Researcher: Let's set out the two chains first. The target is excisionase from Pseudomonadota, possibly only one domain of it.
Target sequence: MESDLCTTREAAQRLGVSLRTVQLWVESGVLRAWKTAGGHRRIQVTSVDEILKQRRAALGGAQAPADAAPPFTLVVVEDDPDLLKLYRLQVSSWKLPLRLVTAINGFEGLVRIGETQPQLLISDLNMPGMDGFRMIRSLRASADYKDMEIVAVTALGQAEIADRGGLPEDVKVMTKPVPFSELERLVRAKLAA
The binder is a nanobody, numbered sequentially along the chain shown.
Starting binder sequence: EVQLVESGGGLVRAGGSLRLSCAASLRTPNIRIDTMGWFRQDPGKEREFVAAIRVDGSRTSYPDSVKGRFTISKDNARNAVYLQMNNLKPEDTAVYYCAVMYRTLGRLPLFAYWGQGTQVTVSS
Where does it sit?

Modeller: On a helix of the target whose Phe107, Leu110 and Val111 form a greasy strip. Target Arg134 adds positive charge nearby, while target Asn105, Gly129 and Ser138 offer polar contacts. The binder's Met101 and Ala99 press on Phe107, its Asp34 pairs with Arg134, and its Leu110 reaches Ser138. Both the structures and the binding effects are computed, not measured, and could be wrong.

Researcher: The starting nanobody is the working design, then. Take M101A, in CDR3. Does it hurt the binder's binding?

Modeller: Yes, it is predicted to hurt binding, so Met101 stays. Met101 lies against target Phe107, Leu110 and Met130. The model can't place the alanine variant reliably, so there are no new contacts to read. A likely reason is that alanine is too small to cover that greasy patch.

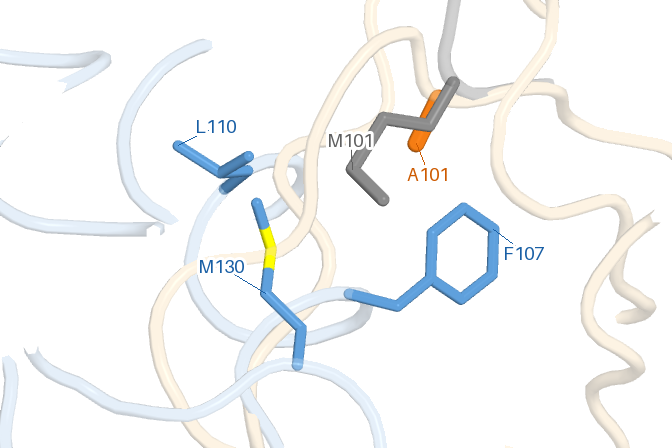
M101A, with the old side chain gray, the new one orange and target Phe107, Leu110 and Met130 blue. These views use one predicted model apiece and draw its polar contacts as dashes; only those that persist from model to model count as bonds in the text.

Researcher: Next, a double mutant: G57S in CDR2 with A112P in CDR3. How does it compare with the working design?

Modeller: It probably outperforms it, and both substitutions carry forward. Residue 57 has no steady target contact before or after, and residue 112 rests on target Val111 either way. The binder shifts, so its Pro63 now meets target Ile104 while its Arg47 loses a salt bridge with target Glu115. Proline offers more nonpolar surface than alanine, which may help against Val111, but the pair was never split.

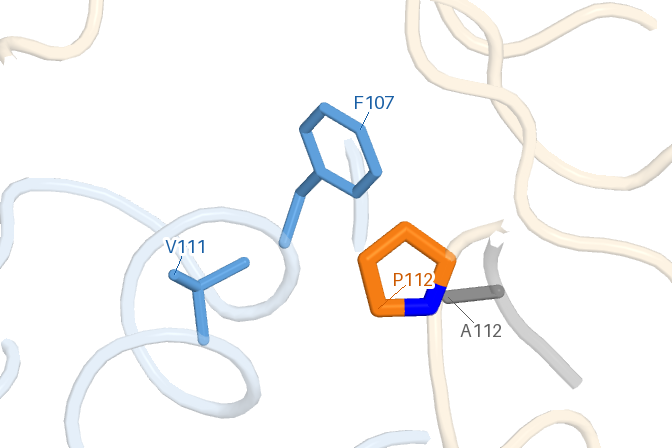
A112P beside target Phe107 and Val111, with the old binder laid onto the new pose.

Researcher: On that new working design, does R54K in CDR2 leave binding intact?

Modeller: No, it is predicted to impair binding, and Arg54 is kept. Arg54 touches target Gly129 and Arg134 and forms a salt bridge with target Asp131. Lys54 keeps only the Gly129 contact, and the binder's Pro112 also comes away from Val111. Lysine has the same charge, so the loss probably reflects arginine's broader, flatter end group.

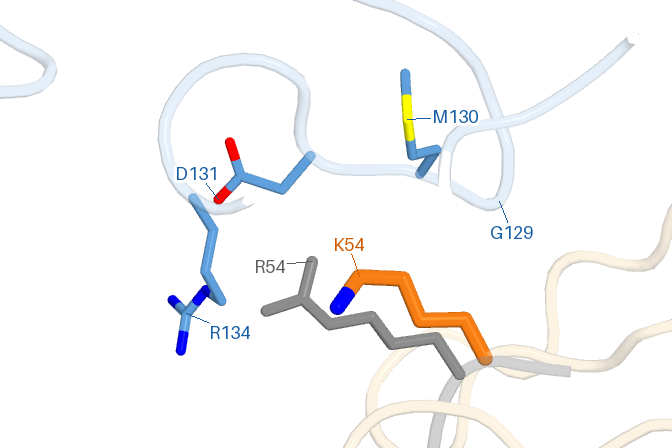
R54K near target Gly129, Met130, Asp131 and Arg134.

Researcher: If I introduce G37S in CDR1 together with F111D in CDR3, does binding go down?

Modeller: Yes, the prediction is a steep drop, and neither is kept. Gly37 only grazes target Phe107, whereas Phe111 stacks against target Tyr145. The mutant has no trustworthy placement. Swapping an aromatic ring for a charged group beside a tyrosine is a plausible cause, though G37S may contribute.

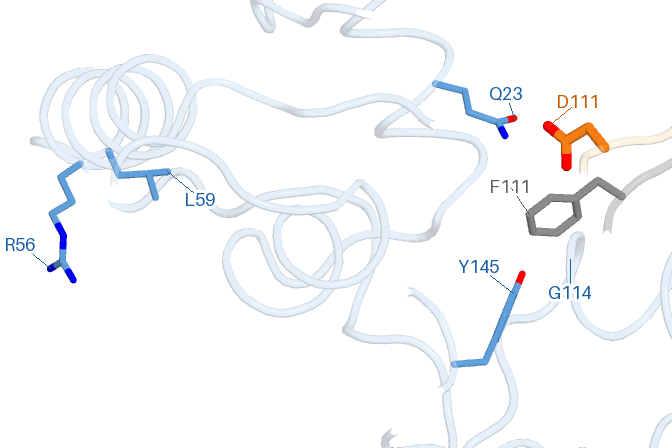
F111D, with target Gln23, Arg56, Leu59, Gly114 and Tyr145 drawn.

Researcher: Does the mutant with R32S in CDR1 and M101L in CDR3 outperform the working design?

Modeller: Yes, it is predicted to outperform it, and both substitutions join the working design. Residue 32 has no steady contact in either version. Met101 was resting on target Phe107 and Leu110; Leu101 holds both and adds Met130. The pose also moves: the binder's Glu46 gains a salt bridge with target Arg112 and its Pro109 reaches Ala141 and Ser142, while its Ala99 leaves Phe107. Leucine suits a greasy patch, but the pair shares the credit.

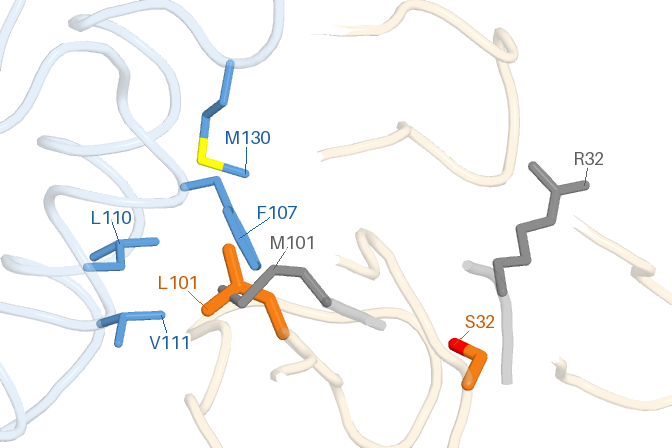
M101L and R32S, with target Phe107, Leu110, Val111 and Met130 drawn.

Researcher: Now G37I in CDR1 plus R103D in CDR3. Does that hurt binding?

Modeller: Yes, it is predicted to hurt binding badly, and both are dropped. Arg103 sits close to target Arg134, like charge near like charge, so an aspartate there might look attractive. Yet the model finds no dependable pose for the mutant, and the contacts don't explain why. Isoleucine's bulk in place of Gly37, beside Phe107, may be part of it.

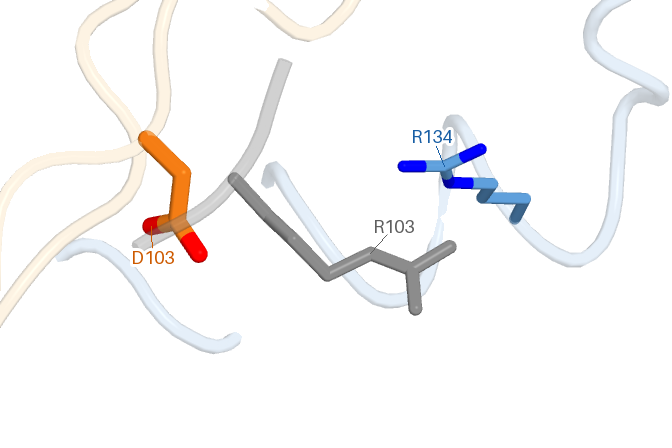
R103D beside target Arg134.

Researcher: What about L108S with P112V, both in CDR3, against the working design?

Modeller: The mutant probably outperforms it, and both substitutions are carried forward. Leu108 lay on target Arg137 and Ser138; Ser108 has no steady contact. Val112 still covers target Val111, as Pro112 did. In the shifted pose, the binder's Arg54 regains Gly129 and its Ala99 regains Phe107, at the cost of the Glu46 salt bridge with Arg112. Those regained contacts may outweigh what Leu108 gave up, though which substitution matters is unresolved.

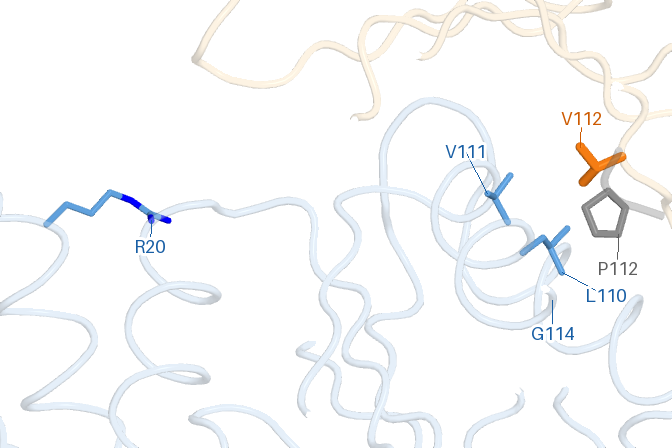
P112V, with target Arg20, Leu110, Val111 and Gly114 drawn.

Researcher: Does R59S in CDR2 leave binding intact?

Modeller: Yes, and it is predicted to improve it, so Ser59 enters the working design. Arg59 only brushed target Gly129, while the serine side chain hydrogen-bonds to that glycine's backbone. The binder's Asp34 also packs against target Arg134. A small polar group seems to fit better here than a long charged one, and with a single substitution the credit is clear.

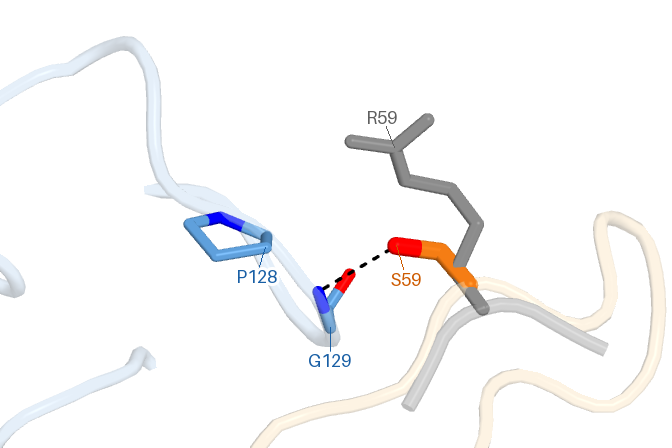
R59S beside target Pro128 and Gly129.

Researcher: If I introduce D34E in CDR1 and A99R in CDR3, does binding go down?

Modeller: Yes, a large drop is predicted, and the working design stands. Asp34 packs on target Arg134 and forms a salt bridge with it; Glu34 hardly reaches it. Arg99 trades Ala99's contact with Phe107 for Val111 and a salt bridge with target Glu115. The pose moves, and the binder's Arg54, Ser61 and Leu110 lose their contacts with Arg134, Asn105 and target Leu110. One new charge pair apparently can't repay those losses.

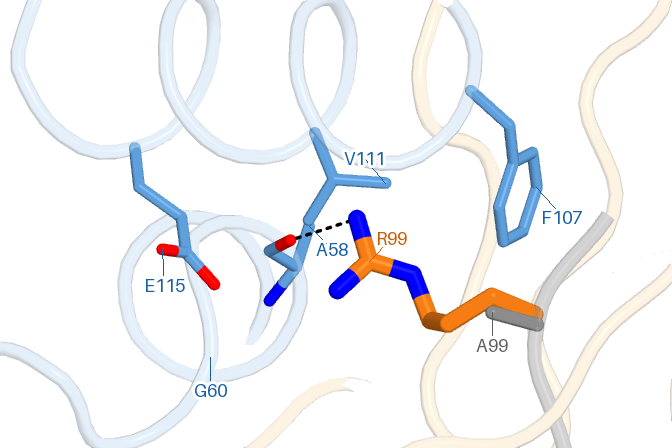
A99R, with target Ala58, Gly60, Phe107, Val111 and Glu115 drawn and the old binder laid onto the new pose.

Researcher: Does the mutant with D34A and G37M, both in CDR1, outperform the working design?

Modeller: No, it is predicted to underperform by a wide margin, and it goes no further. Alanine has no charge to pair with target Arg134, a likely part of the loss. Met37 replaces a glycine that barely meets Phe107. With no reliable pose, the two effects can't be separated.

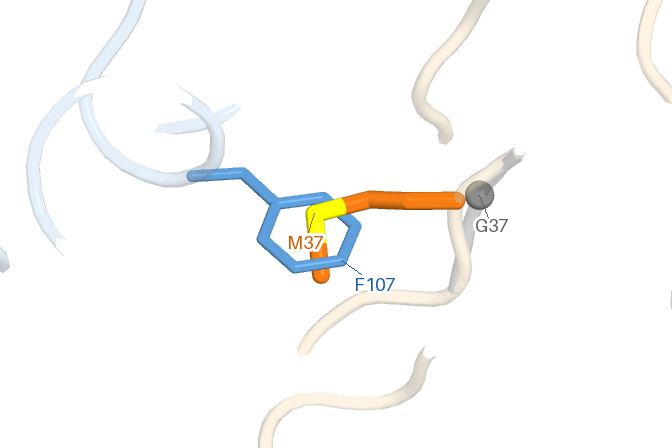
G37M beside target Phe107, laid onto the earlier design's pose.

Researcher: And D34G with T35L, again in CDR1: does that hurt binding?

Modeller: Yes, it is predicted to hurt binding severely, so both are rejected. Gly34 has no steady contact, which removes the salt bridge with Arg134. Leu35 still sits on target Phe107, as Thr35 did. The pose shifts, and the binder's Glu46, Arg54 and Ser59 lose contacts with target Arg99, Arg134 and Gly129. The missing negative charge is a reasonable suspect, but T35L isn't cleared.

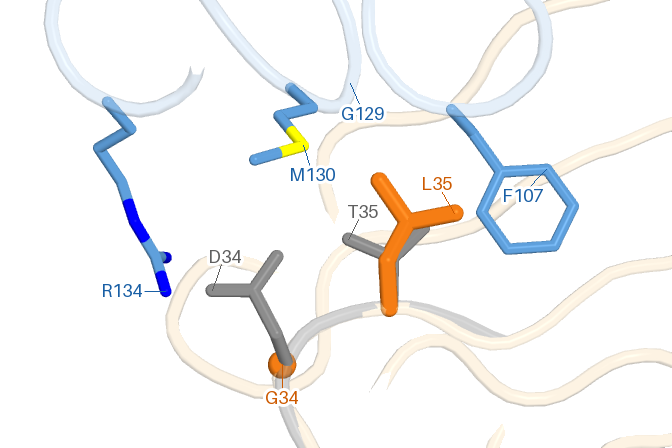
T35L and D34G, with target Phe107, Gly129, Met130 and Arg134 drawn and the old binder laid onto the new pose.

Researcher: How does P109D with L110I, both in CDR3, compare with the working design?

Modeller: It probably underperforms by a wide margin, and neither is kept. Asp109 keeps target Ser142 but loses Ala141. Ile110 keeps only its packing on Ser138, giving up target Leu110, Met130 and the backbone hydrogen bond to Ser138. Both Asp34 on Arg134 and Ala99 on Phe107 also let go. Placing a charge where proline met alanine may contribute, as may the branched isoleucine.

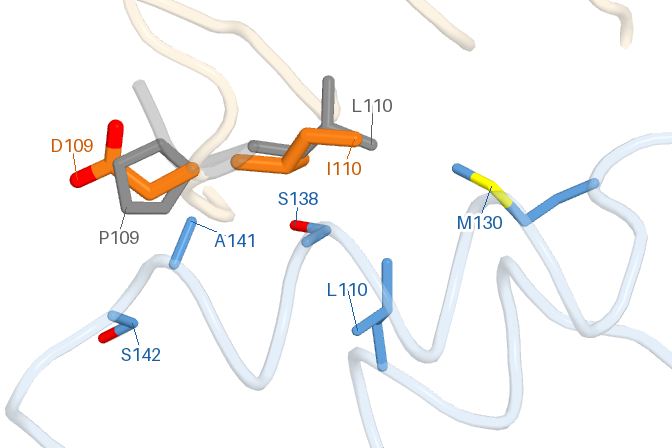
L110I and P109D, with target Leu110, Met130, Ser138, Ala141 and Ser142 drawn.

Researcher: Does V100M, also in CDR3, leave binding intact?

Modeller: Yes, essentially untouched by the prediction, and with no gain, Val100 stays. Either side chain merely skims target Phe107. The pose does shift, costing Asp34's packing on Arg134 and Glu46's salt bridge with target Arg99, so the contacts alone don't explain the level result.

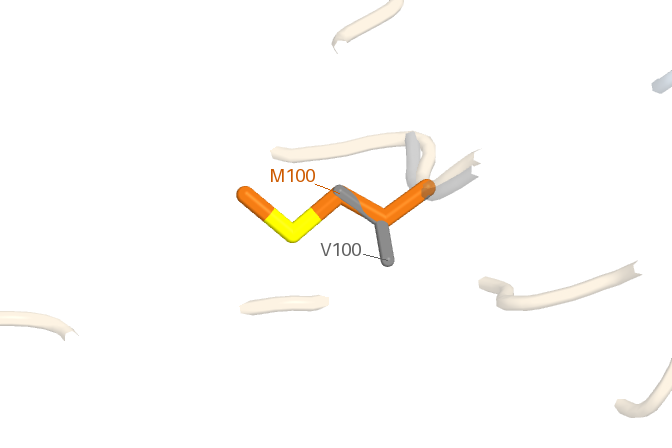
V100M, with the old binder laid onto the new pose and no target residue close enough to be drawn.

Researcher: If I introduce D56T and S59T, both in CDR2, does binding go down?

Modeller: Yes, it is predicted to fall sharply, and both are discarded. Thr59 packs on target Pro128 and Gly129 but loses Ser59's hydrogen bond to the Gly129 backbone. Asp56 only skirts Arg134, and Thr56 has no steady contact. The binder's Asp34 and Arg54 also lose packing on Arg134 and Met130. Threonine's extra bulk may disturb the serine's fit, but D56T also removes a negative charge near an arginine.

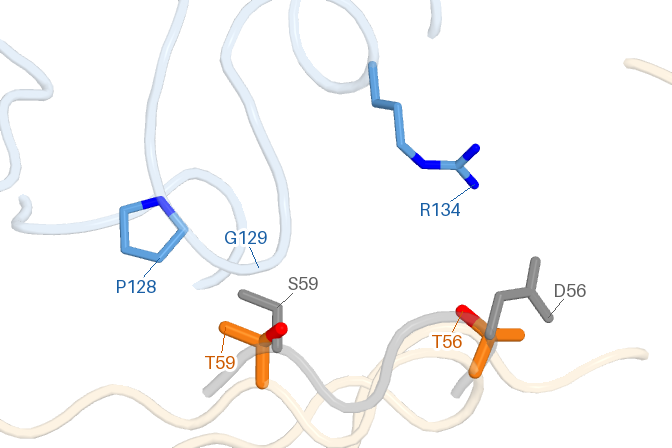
S59T and D56T, with target Pro128, Gly129 and Arg134 drawn.

Researcher: Does G37H in CDR1 with L110Q in CDR3 outperform the working design?

Modeller: No, it is predicted to do far worse, and the working design is unchanged. Leu110 lies on target Leu110, Met130 and Ser138. Glutamine is polar, so it probably suits the two greasy neighbors poorly. The mutant has no dependable pose, and G37H could share the blame.

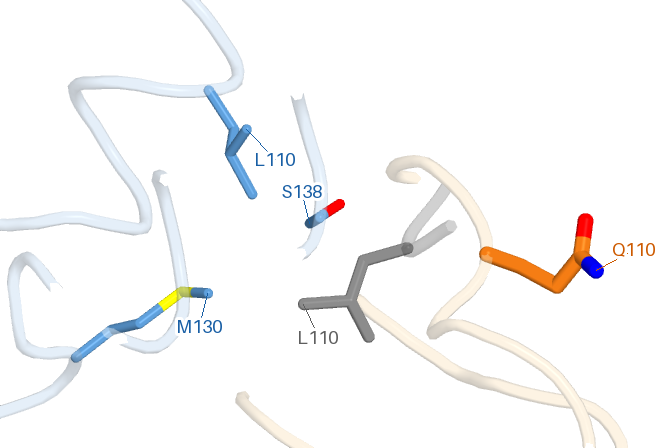
L110Q beside target Leu110, Met130 and Ser138, laid onto the earlier design's pose.

Researcher: Then D34L in CDR1 with R107G in CDR3. Does that hurt binding?

Modeller: Yes, it is predicted to hurt binding badly, and both are turned down. Leu34 still packs on target Arg134 but can't form the salt bridge, which is the likeliest loss. Arg107 barely met Ala141, and Gly107 has no steady contact. The binder's Arg54 also leaves Met130 and Arg134, though Val112 gains Phe107.

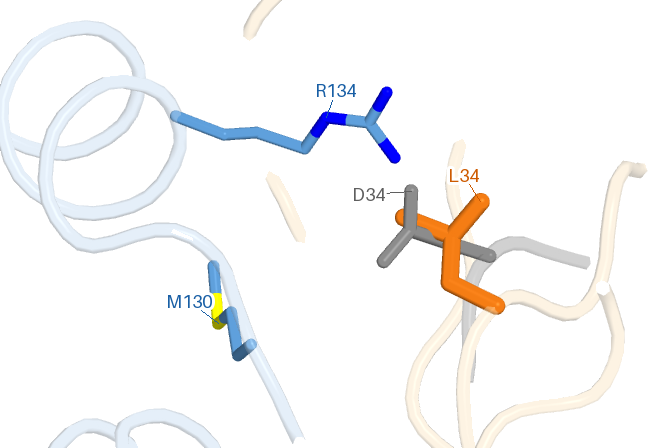
D34L beside target Met130 and Arg134.

Researcher: So which design ends up best?

Modeller: The one formed with R59S, which also carries R32S, G57S, M101L, L108S and, at position 112, valine in place of the original alanine. It is predicted to bind far better than the start, with a confidently modelled interface.
Final binder sequence: EVQLVESGGGLVRAGGSLRLSCAASLRTPNISIDTMGWFRQDPGKEREFVAAIRVDSSSTSYPDSVKGRFTISKDNARNAVYLQMNNLKPEDTAVYYCAVLYRTLGRSPLFVYWGQGTQVTVSS

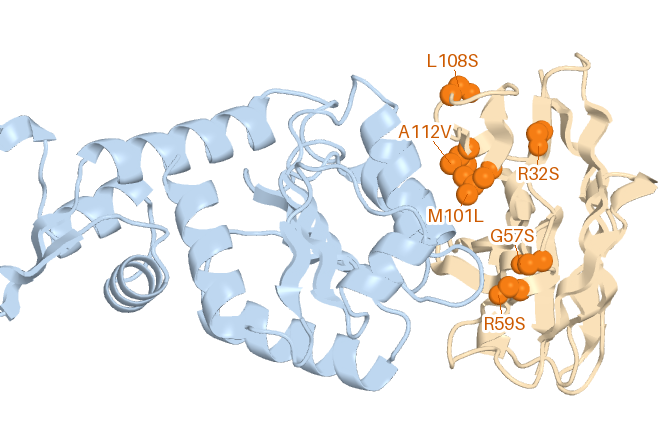
The whole final complex, target pale blue and binder pale orange, with the side chains that differ from the start as orange spheres.

Researcher: What does this target want from a binder?

Modeller: The predictions favor a greasy center with polar, charge-matched edges. At 101, facing Phe107, Leu110 and Met130, they favor a large nonpolar side chain: alanine alone does worse, and leucine arrives in an improving pair. Position 112 accepts proline or valine against Val111. Leucine at 110 looks valuable, though isoleucine and glutamine were tried only alongside other changes.

At the edges, Asp34 answers Arg134. Glutamate, alanine, glycine and leucine all appear in sharply losing pairs, so aspartate is the safest choice, if not a proven one. Arg54 is favored over lysine on its own evidence, as is Ser59 over arginine beside Gly129.

As for what to avoid, every replacement of Gly37 sits in a losing pair, as does the charged swap at Phe111, so both are best left alone, with the cause still open. And a new salt bridge is no guarantee: A99R gains one in a mutant predicted to be far weaker.